Researcher: The target is a bacterial VOC family protein, or possibly one domain of it, and the binder is a 72-residue minibinder.

Target: MGDAIGTVGAVVINVADYEAEKAFWGAFLGTGILREFPGICWFEPQHEGGVCVALQQSDAPGDTGGRVHLDTGVADIAEARARIEELGGSHVEDHEIMGFRWAIMADPEGNRFCIASGEG

Starting binder: NAAAASAASAALDAAEDAVIRLMFTRMFWLMLEKGLVSEEEEDEVFEEIKEEYEEFMRELRERRERRRRRQQ

Structure prediction before any mutation:
């Protein structure tokens, strides 16, 4: 076993009724909103160094990216992808917008998650 | 030891930075996907999101600095 490939930073929940789900999760977590934009928000972590819960509005939650997925940070996307594939995971797709890049990967059973790096 | 702990802390900060960048970038992507941003507006909206991301990162770095000082 080597060092970790990635670090979980957020748990993203895809939701159809955004305002109702935001109210539910805000009450459950007991935290304020760290950042919010139309149809997406991040709650404050419950403790220092904790993961953030995020909500992402989707008209069909569960179809694209699953109902819940992890956002993770890796040192290098290409290197992490190779290591994930060695473990039985797979690559789903790459995204790039205005020089910012991330990849969607899947574990061996097809559960999708995202990897990103601070350098691209 | 202190050197190993410092390297581990820097690695966790880098991973956190990457996920925060992803959060802001995905927001822009979703706005495009939902048709909330016209092609004419793309550069302007992107720059606004980038400025907000940079402000968020400045605040986060200050918070990290204050945490380290409290731990001395």
């Amino acid at each position: 076993m080597g060092d970790a490939i990635g670090t979980v930073g957020a748990v993203v929940i895809n939701v159809a009724d955004y305002e109702a789900e935001k109210a539910f999760w805000g009450a459950f977590l007991g935290t304020g909103i760290l950042r919010e934009f139309p149809g997406i928000c991040w709650f404050e972590p419950q403790h220092e160094g904790g993961v953030c819960v995020a909500l992402q509005q989707s008209d069909a939650p569960g179809d694209t990216g699953g109902r819940v997925h992890l956002d993770t940070g890796v040192a290098d996307i290409a290197e992490a992808r190779a290591r994930i594939e060695e473990l039985g995971g797979s690559h789903v797709e790459d995204h790039e917008i205005m020089g910012f890049r991330w990849a969607i990967m899947a574990d061996p059973e097809g559960n999708r998650f995202c990897i990103a790096s601070g350098e691209g | 030891n202190a050197a190993a702990a410092s390297a581990a802390s820097a690695a966790l900060d880098a991973a956190e930075d990457a996920v925060i960048r992803l959060m802001f970038t995905r927001m822009f992507w979703l706005m495009l996907e939902k048709g909330l941003v016209s092609e004419e507006e793309e550069d302007e909206v992107f720059e606004e999101i980038k400025e907000e991301y940079e402000e968020f990162m400045r605040e986060l770095r200050e918070r990290r600095e204050r945490r380290r000082r409290r731990q001395q």

Where do they meet?

Modeller: The binder's first helix lies across the target's strands, beside aromatics F37, W42, F100 and W102 and polar H69 and D71. Its second helix reaches target L34, R35 and M98. All structures and binding effects here are computed, not measured. Each trial is compared with the reference, the best design so far.

Researcher: Binder L12 only grazes target T7. What does L12→A do?

Modeller: There is no predicted change. Alanine makes no lasting contact, so that touch seems dispensable.

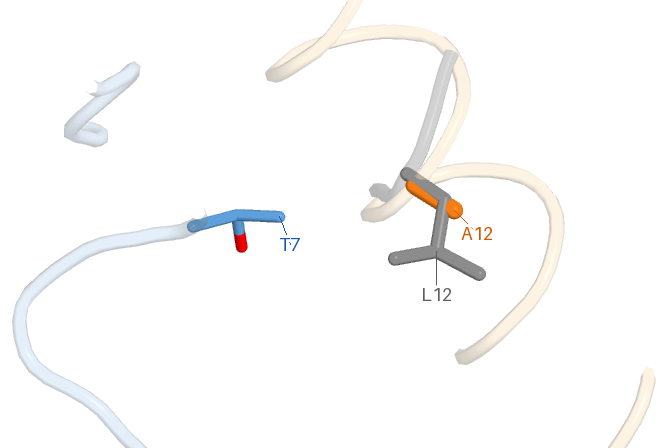
L12→A near target T7, with the old side chain gray, the new one orange and target residues blue. These views use one predicted model apiece and draw its polar contacts as dashes; the text counts only contacts that most of the models share.

Researcher: Binder R26 hydrogen-bonds to target H69 and forms a salt bridge with D71. What about R26→G?

Modeller: It is computed to be unfavorable, and the binder cannot be placed reliably. Glycine removes the charged side chain and tends to loosen helices; either could matter.

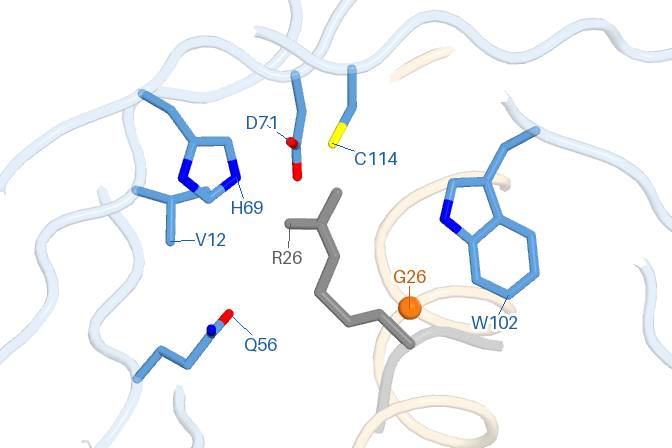
R26→G near target Q56, H69 and D71.

Researcher: Binder A15 rests against target T7 and G73. And A15→R?

Modeller: That is a predicted gain, and it becomes the reference. Arginine adds target G6 and V74 and a hydrogen bond to T7, against which binder L12 also settles. Its reach and polar tip probably suit this edge of the site.

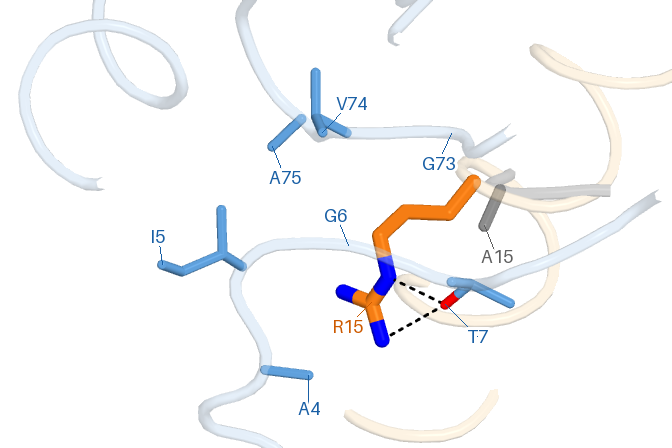
A15→R beside target G6, T7, G73 and V74.

Researcher: Binder L32 touches target I97, and binder F56 touches target L34 and R35. How do L32→V and F56→Y fare together?

Modeller: They underperform badly in silico, with no trustworthy placement. Valine is shorter and less suited to helices, and tyrosine adds a hydroxyl, but neither can be singled out.

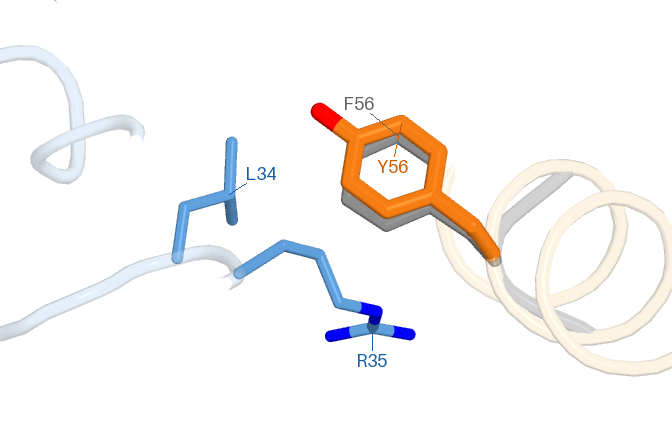
F56→Y, overlaid on the earlier design's pose, beside target L34 and R35.

Researcher: Binder T25 lies against target F100 and W102. What about T25→I?

Modeller: It is computed to be neutral and is not kept. Isoleucine also reaches target I97, a hydrophobic match that brings no evident advantage.

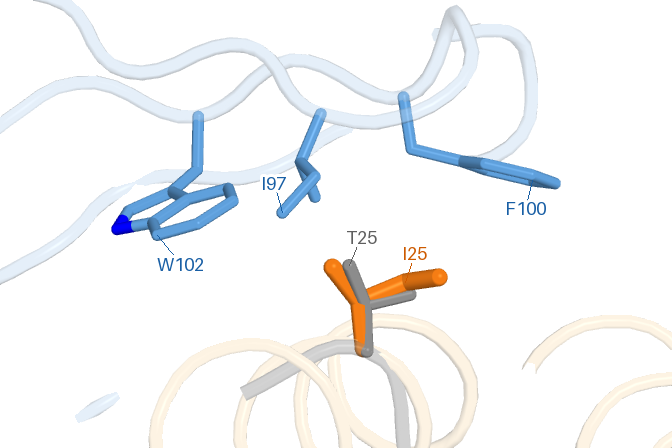
T25→I among target I97, F100 and W102.

Researcher: Binder R15 spans target G6, T7, G73 and V74, while binder M23 meets target W42 and binder L30 meets target Q56. What of R15→L, M23→A and L30→Q?

Modeller: The set is predicted to destabilize the complex. Alanine still touches W42 and glutamine hydrogen-bonds to Q56, but leucine loses both glycines and the T7 hydrogen bond. Binder R26 also loses its bond to target H69. These polar losses may contribute.

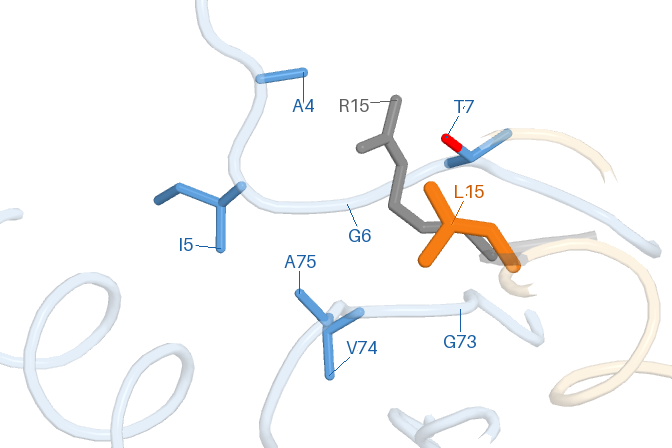
R15→L beside target G6, T7, G73 and V74.

Researcher: Binder A18 touches target S117, binder F46 touches target M98, and binder I49 brushes target F37. How about A18→Q, F46→Q and I49→V?

Modeller: A large predicted loss follows. Q18 hydrogen-bonds to the target's V74 backbone, and Q46 and V49 both touch M98, but binder R15 loses target G6 and G73. The glutamine at 18 may crowd it, though no mutation is isolated.

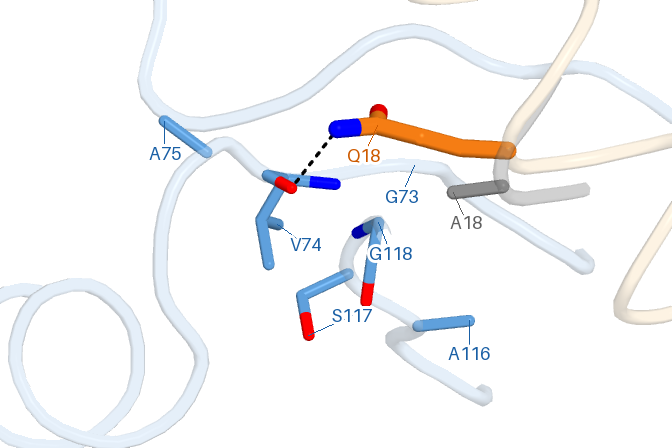
A18→Q near target V74, S117 and G118.

Researcher: Binder T25 contacts target F100 and W102, binder R26 pairs with target H69 and D71, and binder E52 skims target R35 and F37. What happens with T25→I, R26→K and E52→D?

Modeller: The combination outperforms the reference in silico and replaces it. I25 keeps the aromatic contacts, K26 keeps arginine's partners and adds a hydrogen bond to target Q56, and D52 forms a salt bridge with R35. Since T25→I alone looks neutral, the charged replacements are likelier contributors, perhaps through better-placed charges.

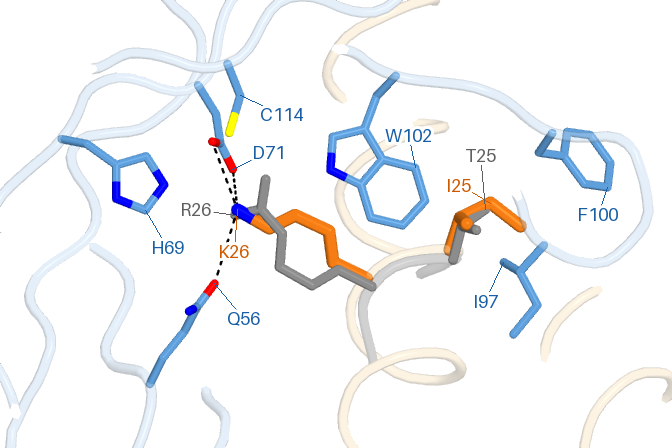
R26→K and T25→I near target Q56, H69, D71, F100 and W102.

Researcher: Binder R21 touches target F100, and binder M27 touches target R35, F37 and W42. And R21→A with M27→A?

Modeller: They are predicted to stabilize the complex, and both are carried forward. A21 retains F100 and A27 only F37, while binder F24 gains target F37 and binder M31 shifts from F37 to P38. Smaller side chains may let the helix settle better, though the credit cannot be divided.

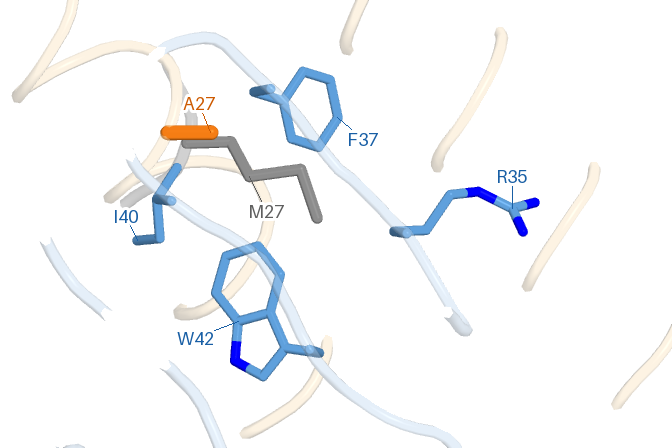
M27→A near target R35, F37 and W42.

Researcher: Binder F46 leans on target M98. What does F46→Y do?

Modeller: It ties with the reference in silico. The ring still meets M98, and the hydroxyl finds no target partner.

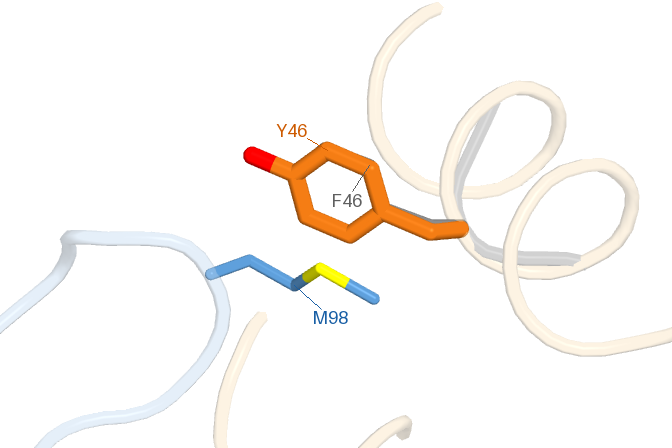
F46→Y beside target M98.

Researcher: Binder K34 hydrogen-bonds to target Q57. What about K34→R?

Modeller: No gain or loss is predicted, so lysine stays. Arginine rests against Q57 and bonds to its backbone, suggesting that either long donor serves.

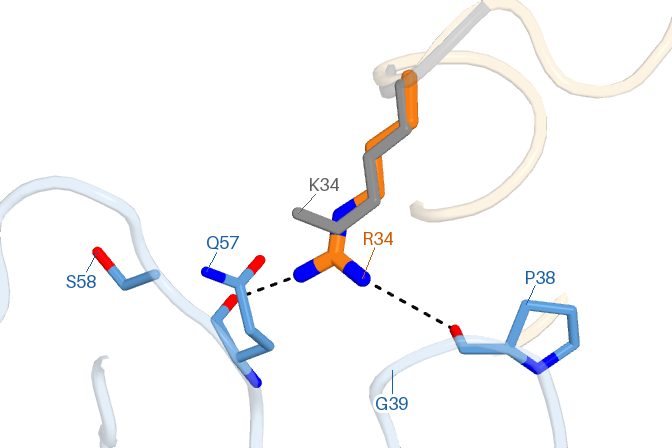
K34→R near target P38 and Q57.

Researcher: Binder L12 touches target T7, binder R15 bonds to T7 and spans G6, G73 and V74, and binder A27 meets target F37. How do L12→D, R15→L and A27→M fare?

Modeller: They are computed to be strongly unfavorable. D12 has no lasting contact, and L15 reaches target A75 but loses the glycines and the hydrogen bond. M27 regains target R35 and W42, while binder F24 loses F37. Undoing earlier mutations plausibly costs, as may the new charge.

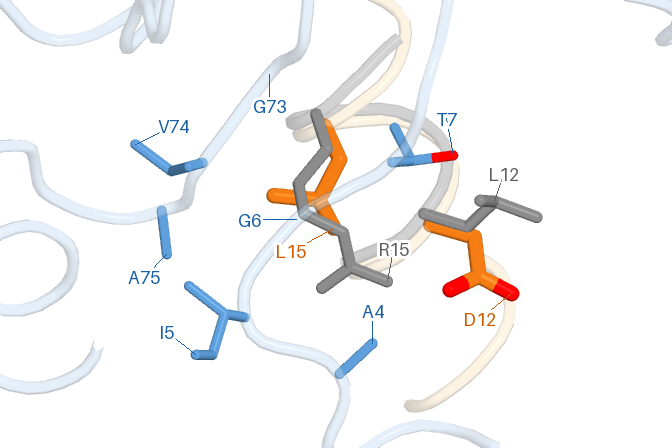
R15→L and L12→D near target G6, T7, G73 and V74.

Researcher: Binder L22 sits among target D71, F100, W102 and A116. And L22→I?

Modeller: That alone is a large predicted loss. Isoleucine retains W102 and A116 but loses D71 and F100. It is equally hydrophobic but branches nearer the backbone, so shape probably matters here.

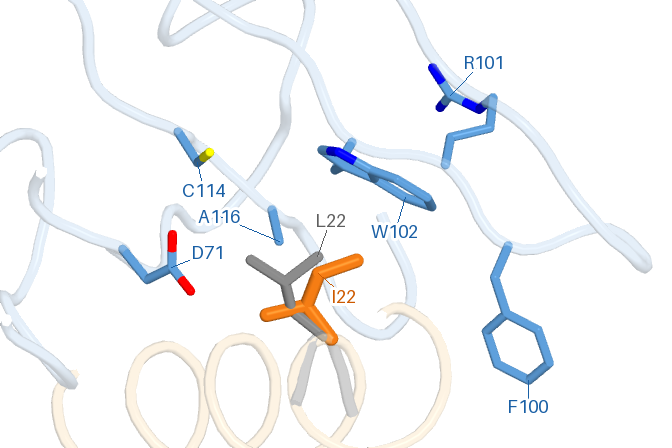
L22→I among target D71, F100, W102 and A116.

Researcher: Binder K34 bonds to target Q57, binder F46 meets target M98, and binder E62 has no regular partner. What about K34→R, F46→Y and E62→A?

Modeller: The predicted effect is negligible, and the reference stands. R34 bonds to the backbones of target P38 and Q57, Y46 keeps M98, and A62 stays out of contact. Extra hydrogen bonds apparently need not help.

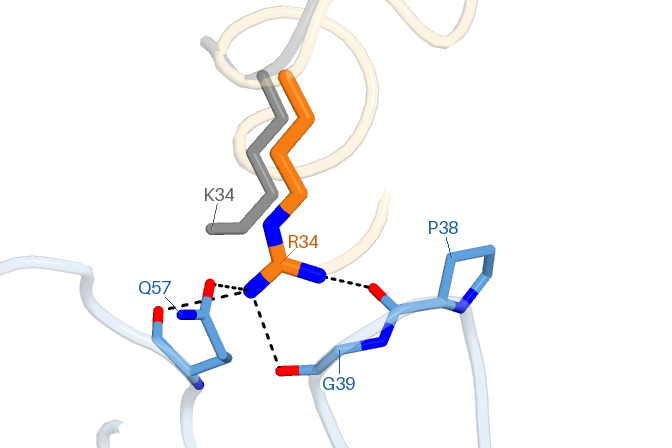
K34→R beside target P38, G39 and Q57.

Researcher: Binder M23 touches target W42, and binder W29 touches target I97 and W102. What do M23→R and W29→D do?

Modeller: Together they are computed to be neutral and are not adopted. R23 keeps W42, which binder F24 now also touches, and D29 keeps only I97. The contacts do not explain why such drastic substitutions are tolerated.

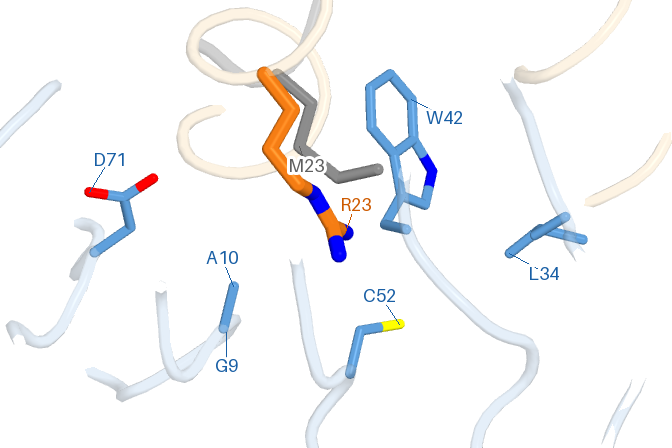
M23→R near target L34, W42 and D71.

Researcher: Binder R15 covers target G6, T7, G73 and V74, binder V19 meets target G9, D71 and T72, and binder E42 grazes target M98. What about R15→S, V19→K and E42→M?

Modeller: They are predicted to destabilize the complex greatly. S15 keeps only the T7 hydrogen bond, K19 keeps only G9, and M42 still just grazes M98. Lost packing at 15 and 19 is a plausible cause.

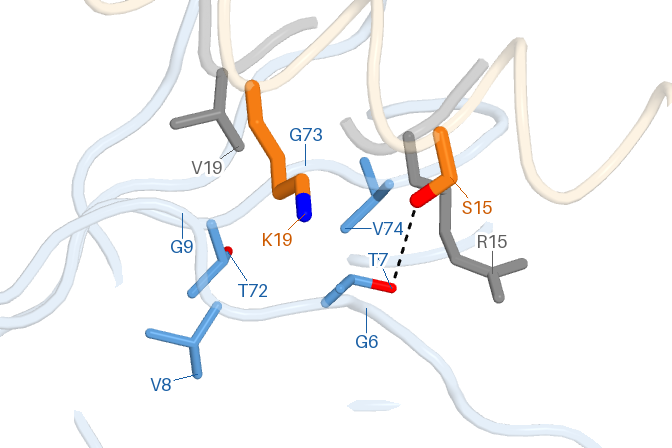
V19→K and R15→S near target T7, G9, T72 and G73.

Researcher: Binder N1 has no persistent target contact. And N1→P?

Modeller: It makes no predicted difference, presumably because proline also lies away from the target.

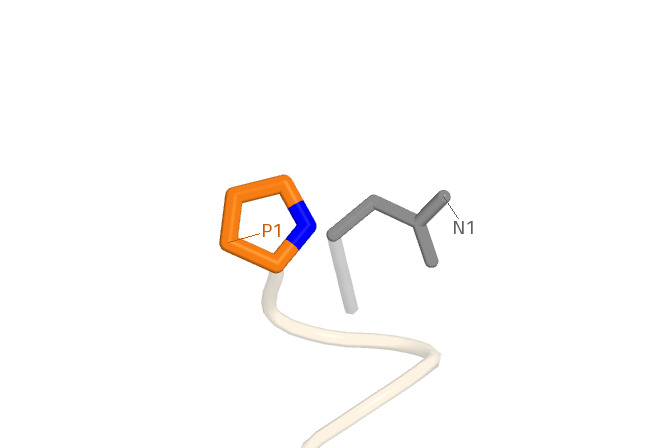
N1→P, with no target residue close enough to draw.

Researcher: Which design is best overall?

Modeller: The one carrying A15→R, R21→A, T25→I, R26→K, M27→A and E52→D. It far outperforms the start in silico, with a confidently predicted interface.

Final binder: NAAAASAASAALDAREDAVIALMFIKAFWLMLEKGLVSEEEEDEVFEEIKEDYEEFMRELRERRERRRRRQQ

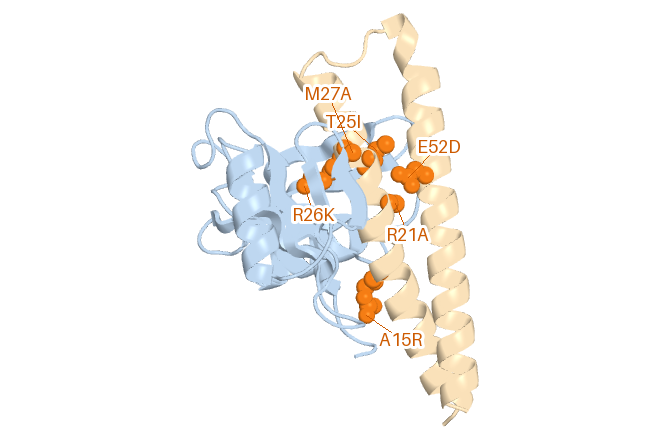
The final complex, with the target pale blue, the binder pale orange and side chains that differ from the start as orange spheres.

Researcher: What does this target want from a binder?

Modeller: The predictions favor a helix with arginine at 15 reaching target T7 and its neighbors, leucine at 22 against F100 and W102, and a positive side chain at 26 facing D71. With evidence only from combined mutations, they also favor lysine as that charge, alanines at 21 and 27, aspartate at 52 facing target R35, and retaining binder A18, V19, L32 and F56. Binder position 34 accepts lysine or arginine, and 46 phenylalanine or tyrosine. The predictions argue against isoleucine at 22, glycine at 26 and, less directly, shortening the side chain at 15.